Target, a single-stranded DNA-binding protein from a Deltaproteobacteria bacterium: MSLNKAMLIGHLGQDPEIRYTPMGLPVVNFSIATDEGYLDKEGKRQDRVEWYRVVVFGKVALTCNEFLKKGRQIFVEGRIRTLDFENKIDGRKQRRTEIAASRVQFLGTAPAEGGESDAIEEAVPPSDSEIPF

Starting design, an 80-residue minibinder: GSPKETFAEVLREALEETDDPDLREEAEDAIEEVEDDDPDALEGFMFFYSGLMFKGFEDKELMARLTKAFLRWEDARAAQ

In silico complex, binder last:
């Protein structure tokens, strides 16, 4: 028995887009940015933003697609998963780490949209369409 | 049966058709989580379902039943 759990609060990097597996299961992928800035040894603020990929299945995915917009602050709870696949051109093994989320809570009372991190403007890594949904 | 019982039953059918040791372990974990009402059961299902899709699980009728059972289970859980 082991433990695999992730809990994050951050801001969406782009509007989510819903997809469906061949069997009709709703799936949403998005990335969130967390502000991990710190004070250096001289007491000056240093900016640091980390990006995490999130995947959501089912009814939660439908809710995310309907209500989430770029810049929205959310809480995400889930399990870290690693997907292995092969590059079709050279056959090399590639890995992608994501959070498979069972809970997404919308933080509508947080003052998040207008003045938060400049780093939200950075590009979210593109989705890899070779993943099985 | 109840949506939970049906979902666990279909997961067990998928487990019986799965030879990959890692997928079998994921299925067993998902079944236990569903039966125990573990809040992490959704995540466990995502692992198993994704693994089946990635490894080319061939029984499409069972995959369709699994998808349907999951969605019914998810709806029943949200109603509580």
């Amino acid at each position: 028995m082991s433990l695999n759990k992730a809990m994050l609060i951050g801001h969406l990097g782009q509007d989510p887009e819903i997809r469906y597996t061949p069997m009709g299961l709703p799936v949403v992928n998005f990335s969130i940015a967390t502000d991990e800035g710190y004070l250096d040894k001289e007491g000056k603020r240093q900016d640091r933003v980390e990006w995490y990929r999130v995947v959501v299945f089912g009814k939660v995915a439908l809710t995310c697609n309907e209500f989430l917009k770029k810049g929205r602050q959310i809480f995400v709870e889930g399990r870290i998963r690693t997907l292995d696949f092969e590059n079709k051109i050279d056959g090399r093994k590639q890995r992608r780490t994501e959070i498979a989320a069972s809970r997404v809570q919308f933080l509508g009372t947080a003052p998040a949209e207008g003045g938060e991190s400049d780093a939200i403007e950075e590009a979210v890594p593109p989705s890899d369409s070779e993943i099985p949904f | 049966g109840s949506p939970k019982e049906t979902f666990a039953e279909v997961l067990r059918e998928a487990l019986e058709e799965t030879d990959d040791p890692d997928l079998r372990e994921e299925a067993e974990d998902a079944i236990e989580e569903v039966e125990d009402d573990d809040p992490d059961a959704l995540e466990g299902f995502m692992f198993f379902y994704s693994g089946l899709m990635f490894k080319g699980f061939e029984d499409k009728e069972l995959m369709a039943r699994l998808t349907k059972a999951f969605l019914r289970w998810e709806d029943a859980r949200a109603a509580q």

The site lay mostly on the target's strands and loops, with Met23, Leu25 and Phe57 offering nonpolar surface and Lys5, Lys59, Arg79 and Arg81 supplying positive charge. The binder met it chiefly through its third and fourth helices. All structures and outcomes here were predicted, and none was tested by experiment.

## Trial 1: Positions 70 and 74

Phe70→Trp with Glu74→Met was predicted to impair binding severely. In the starting design, Phe70 lay against target Leu25, and Glu74 hydrogen-bonded to the target backbone at Lys59 and Val60. The variant could not be placed reliably. Tryptophan's bulk or methionine's inability to replace those bonds could be responsible.

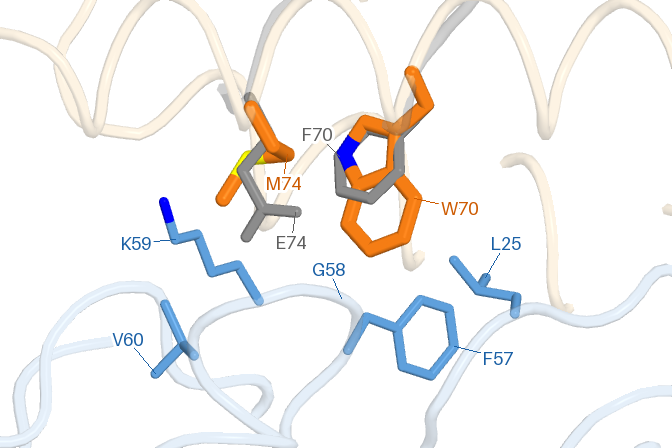
Phe70→Trp and Glu74→Met overlaid on the earlier pose near Leu25, Lys59 and Val60, with old side chains gray, new ones orange and target residues blue. Dashes in these pictures mark polar contacts in a single prediction; the text follows the consensus of the predictions, so the two can differ.

## Trial 2: Positions 67 and 78

With Thr67→Asn and Ala78→Glu, computed binding went up, and this variant became the incumbent, the best design so far. Thr67 had rested on target Met23 and Leu25; asparagine kept the Leu25 contact and hydrogen-bonded to the Met23 backbone. Glu78 formed a salt bridge with target Lys59, where alanine had made no lasting contact. Elsewhere, binder Glu26 paired with target Arg81, while binder Asp40 lost its bonds to Lys5 and Arg79. Either mutation, or both, may have brought the gain.

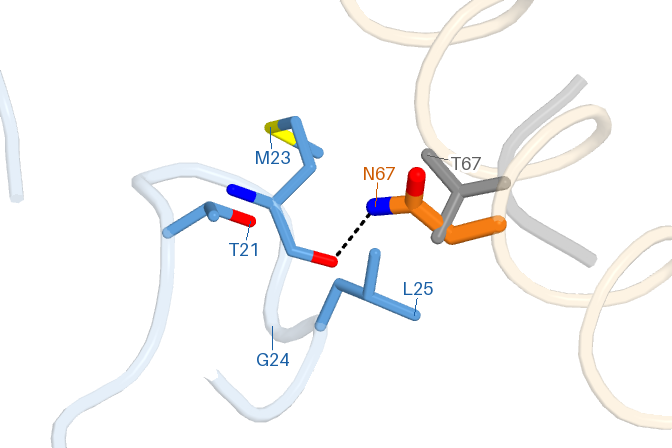
Thr67→Asn beside target Thr21, Met23, Gly24 and Leu25.

## Trial 3: Positions 47 and 54

The combination of Phe47→Ala and Phe54→Glu was predicted to bind far worse. In the incumbent, Phe47 lay along target Arg79 and Arg81, and Phe54 met Leu83, Asp84, Phe85 and Ile131. No dependable binding arrangement emerged without the two rings, and their separate effects could not be told apart here.

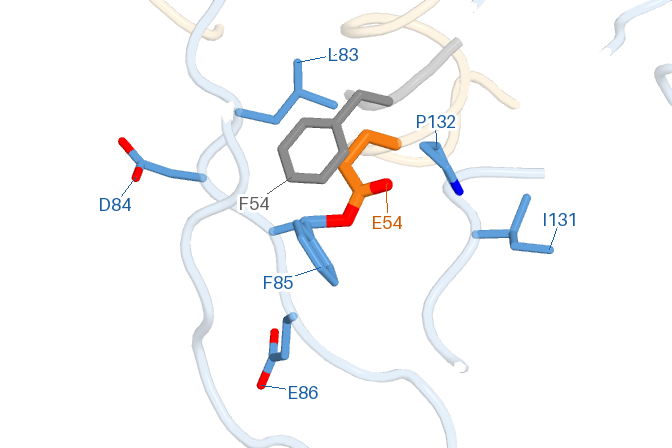
Phe54→Glu near target Leu83, Asp84, Phe85 and Ile131.

## Trial 4: Position 50

Ser50→Ala made the design much less likely to bind, by the model. The serine had touched target Phe57 and hydrogen-bonded to Glu98. The variant's position on the target was uncertain, but since alanine lacks only the hydroxyl, that group probably mattered, perhaps by satisfying a polar partner within the interface.

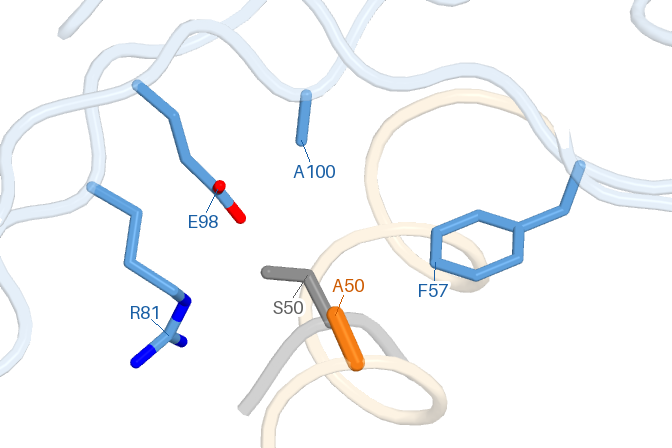
Ser50→Ala overlaid on the earlier pose, among target Phe57, Arg81, Glu98 and Ala100.

## Trial 5: Position 54

Phe54→Glu alone sent computed binding sharply down. No reliable complex remained to inspect. The substitution replaced a ring lying against target Leu83, Phe85 and Ile131 with a negative charge, probably a poor match for that nonpolar patch and the neighbouring Asp84.

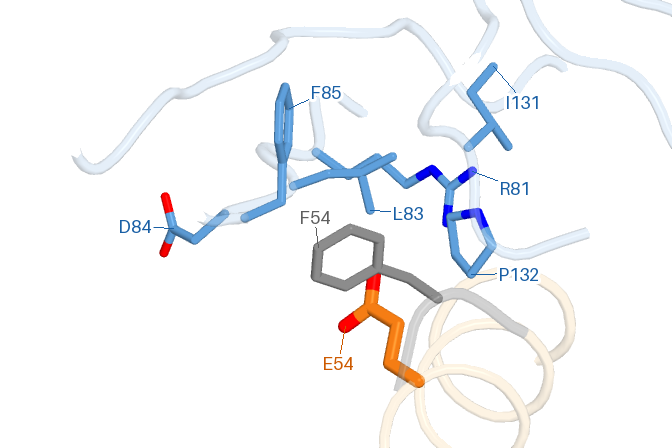
Phe54→Glu with target Arg81, Leu83, Asp84, Phe85 and Ile131.

## Trial 6: Positions 49 and 67

Together, Tyr49→Arg and Asn67→Gln were predicted to destabilize the complex greatly. Tyr49 had covered target Leu25 and Phe57, and Asn67 had bonded to the Met23 backbone. The variant had no well-defined placement. Arginine may have suited the nonpolar surface badly, or glutamine's extra carbon may have carried its amide past the backbone partner.

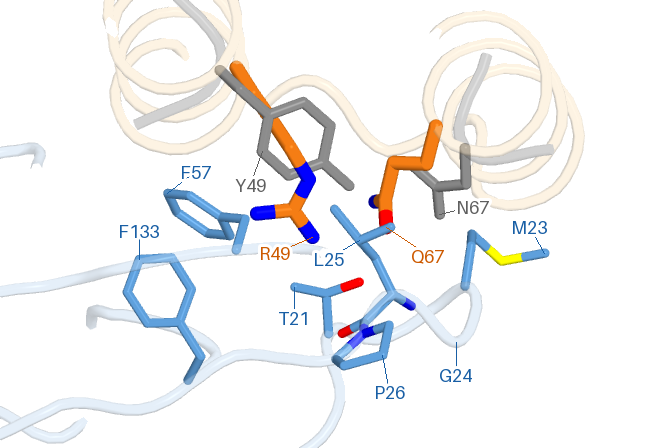
Tyr49→Arg and Asn67→Gln overlaid on the earlier pose, near target Met23, Leu25 and Phe57.

## Trial 7: Positions 49 and 74

A large predicted loss of binding followed Tyr49→Arg with Glu74→Ala. The pair removed the ring over target Leu25 and Phe57 and the hydrogen bonds to the Lys59 and Val60 backbone, leaving the docking unresolved. Arg49 was shared with the previous trial, which made it a suspect, but it was never tested alone.

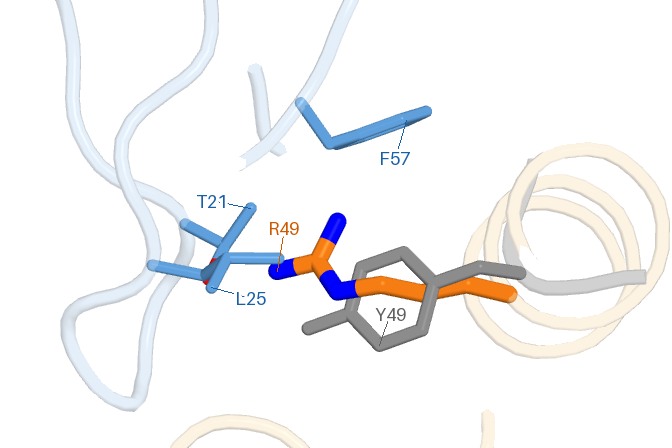
Tyr49→Arg overlaid on the earlier pose, beside target Thr21, Leu25 and Phe57.

## Trial 8: Position 47

On its own, Phe47→Ala was predicted to bind much worse. The backbone hydrogen bond to target Arg81 survived, but the side-chain contacts with Arg79 and Arg81 vanished, as did binder Glu43's salt bridge to Arg79. Binder Asp40 regained its pairing with Lys5, without making up the loss. An aromatic face stacks well against arginine, and this ring may also have held Arg79 in place.

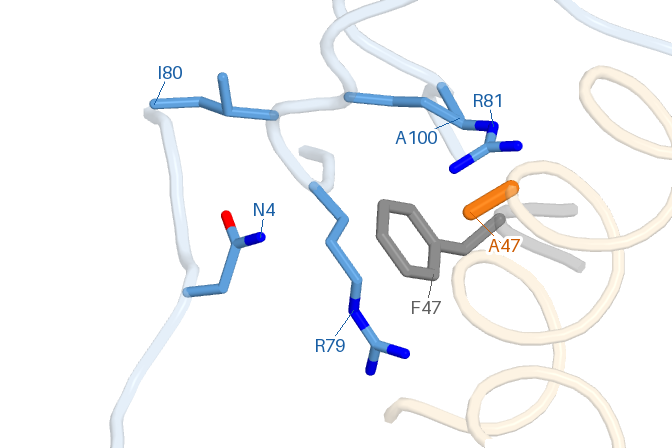
Phe47→Ala beside target Arg79, Ile80 and Arg81.

## Trial 9: Position 54

Phe54→Tyr was predicted to improve binding and was carried into the new incumbent. Tyrosine kept the contacts with target Leu83, Phe85 and Ile131, left Asp84, and reached Pro132 and Phe133. It also hydrogen-bonded to Arg96 and Glu98, while binder Tyr49 gained a bond to Thr21. The pocket apparently suited a ring with a polar tip, which could engage charged neighbours without giving up nonpolar contact.

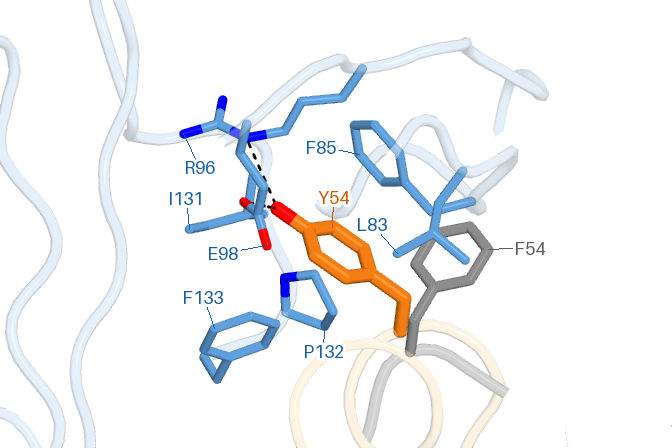
Phe54→Tyr among target Leu83, Phe85, Arg96, Glu98, Ile131, Pro132 and Phe133.

## Trial 10: Position 71

Computed binding went down with Leu71→Glu. Leucine had touched target Leu25 and Gly58, whereas glutamate kept only Leu25 and found no salt bridge. Farther away, binder Ser50 switched from Glu98 to Arg81, and Tyr54 lost Phe85 and Pro132. A charge on this nonpolar surface may have unsettled the wider fit.

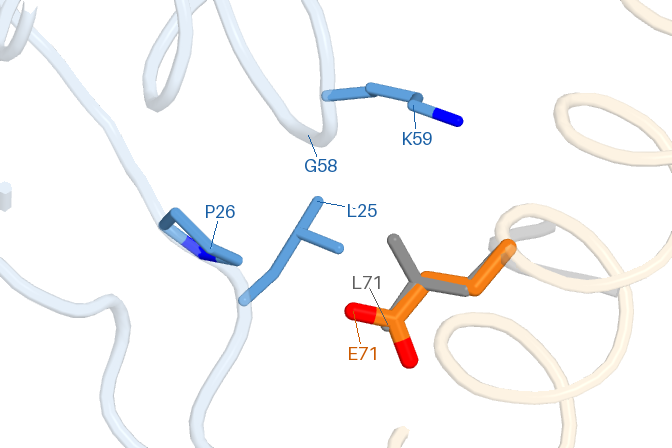
Leu71→Glu near target Leu25, Gly58 and Lys59.

## Trial 11: Position 67

By the model, Asn67→Ile left the design far less likely to bind. The incumbent's asparagine hydrogen-bonded to the target backbone at Pro22 and Met23, which isoleucine's side chain cannot do. The variant's placement was unreliable, but the workable threonine and asparagine designs suggested that this spot preferred a small polar residue.

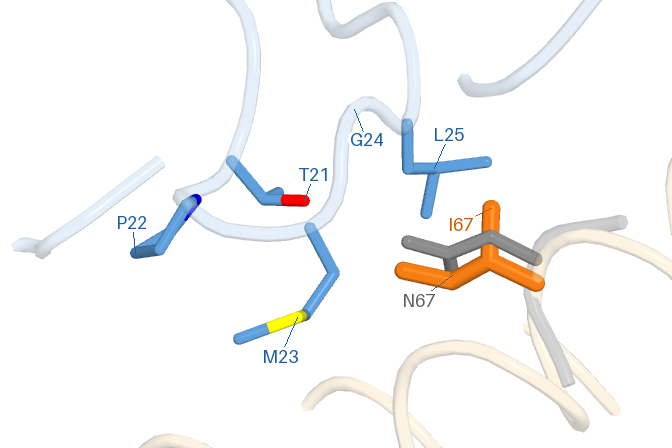
Asn67→Ile beside target Pro22, Met23, Gly24 and Leu25.

## Trial 12: Position 71

Leu71→Asn was predicted to destabilize the complex substantially. Asparagine only grazed target Leu25 and lost Gly58. Binder Tyr49 also lost its bond to Thr21 and Tyr54 its contact with Pro132, although Glu43 gained a bond to Ser102. Both polar replacements at 71 probably lacked enough nonpolar reach, with the shorter asparagine offering less than glutamate.

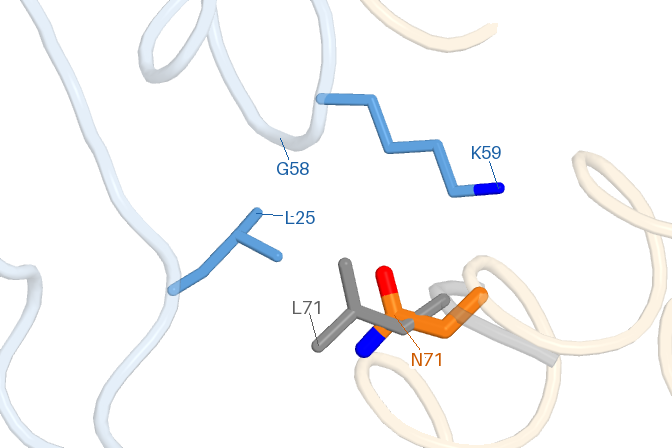
Leu71→Asn near target Leu25, Gly58 and Lys59.

## Trial 13: Position 33

Glu33→Gln left computed binding essentially unchanged, and the incumbent stayed. The salt bridge to target Arg79 disappeared, and glutamine made no persistent contact. That bridge seemed dispensable, perhaps because binder Glu43 also paired with Arg79.

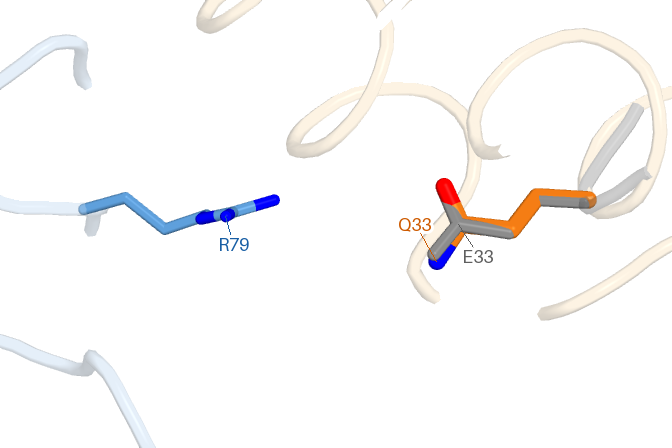
Glu33→Gln and target Arg79.

## Trial 14: Position 26

Glu26→His was predicted to impair binding greatly. Glu26 had formed a salt bridge with target Arg81, which a mostly neutral histidine could not replace, and no trustworthy arrangement was found. The starting design had docked without this bridge, so its loss may not explain the whole drop.

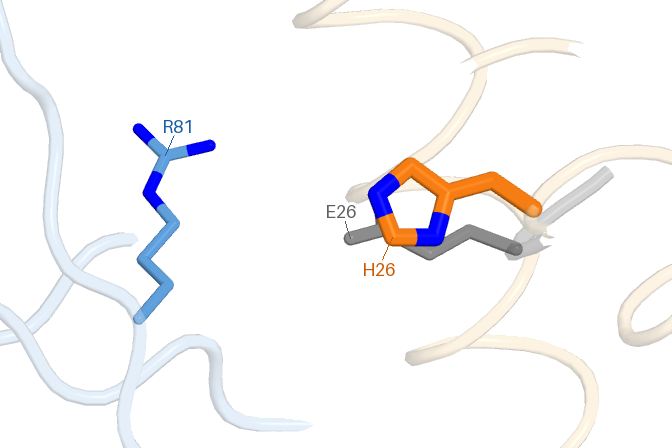
Glu26→His and target Arg81.

## Trial 15: Position 55

With Lys55→Arg, the design was predicted to bind about as well as before, and the mutation was not kept. Lysine had only brushed target Leu83 and Asp84, and arginine brushed Leu83 alone. Binder Met46 gained a contact with Ala101. Exchanging similar charges at the rim apparently mattered little.

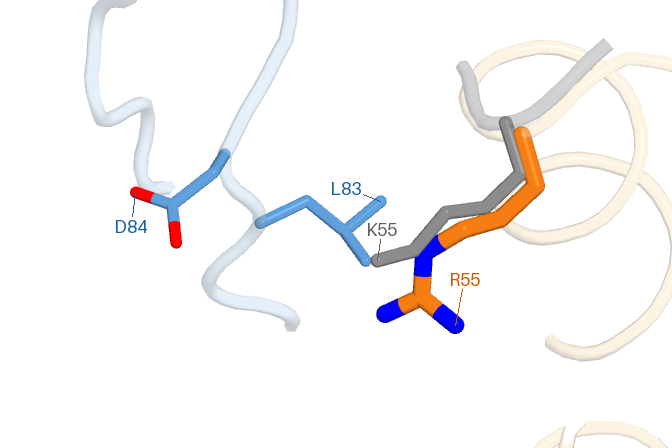
Lys55→Arg near target Leu83 and Asp84.

## Trial 16: Positions 63 and 74

Computed binding fell steeply with Met63→Arg and Glu74→Lys. Met63 had rested against target Met23, and Glu74 had bonded to the Lys59 backbone. The variant could not be positioned with confidence. Charge against Met23 or repulsion from Lys59 could each have contributed. Every Glu74 replacement fared badly, but always alongside another mutation.

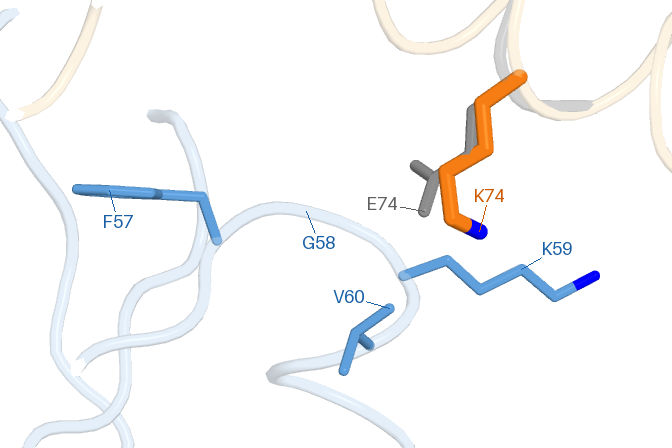
Glu74→Lys overlaid on the earlier pose, beside target Phe57, Gly58, Lys59 and Val60.

## Trial 17: Position 47

Phe47→Val was predicted to bind far worse. Valine still touched target Arg81 but lost Arg79 and the backbone hydrogen bond. Binder Glu26 lost its bridge to Arg81, and Ser50 left Phe57 and Glu98 to bond with Arg81. As with alanine, a small nonpolar side chain seemed unable to replace the broad ring.

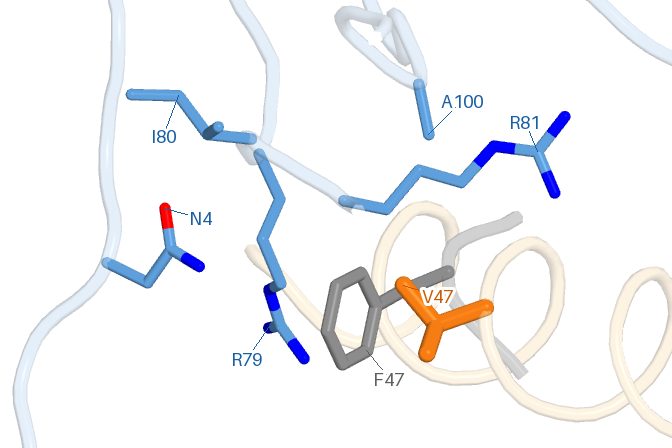
Phe47→Val beside target Arg79, Ile80 and Arg81.

## What the target wants

The best design came from trial 9 and carried Thr67→Asn, Ala78→Glu and Phe54→Tyr. It was predicted to bind far better than the start, with a confidently modelled interface.

Final sequence: GSPKETFAEVLREALEETDDPDLREEAEDAIEEVEDDDPDALEGFMFFYSGLMYKGFEDKELMARLNKAFLRWEDAREAQ

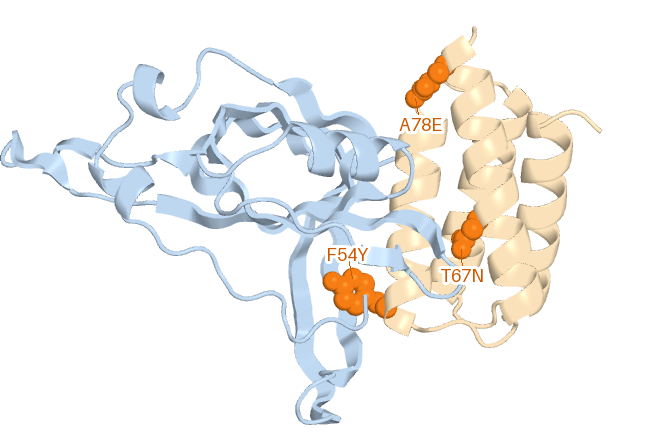
The final complex, with the target pale blue, the binder pale orange and side chains that differ from the start as orange spheres.

On the binder's third helix, the predictions favor an aromatic ring at 47 against target Arg79 and Arg81, a small hydroxyl at 50 near Glu98, and tyrosine at 54, joining the Leu83 and Phe85 patch to Arg96 and Glu98. On the fourth, they favor a small polar residue at 67, such as asparagine bonding to the Pro22 and Met23 backbone, and leucine at 71 against Leu25. They also favor keeping Glu26 opposite Arg81, whereas positions 33 and 55 tolerated conservative changes.

Support for Tyr49, Met63 and Phe70 on the nonpolar surface, and for Glu74 and Glu78 by Lys59, came only from paired mutations. The changes the predictions most clearly warn against are shrinking the ring at 47, removing the hydroxyl at 50, putting glutamate at 54, and making 67 nonpolar or 71 polar.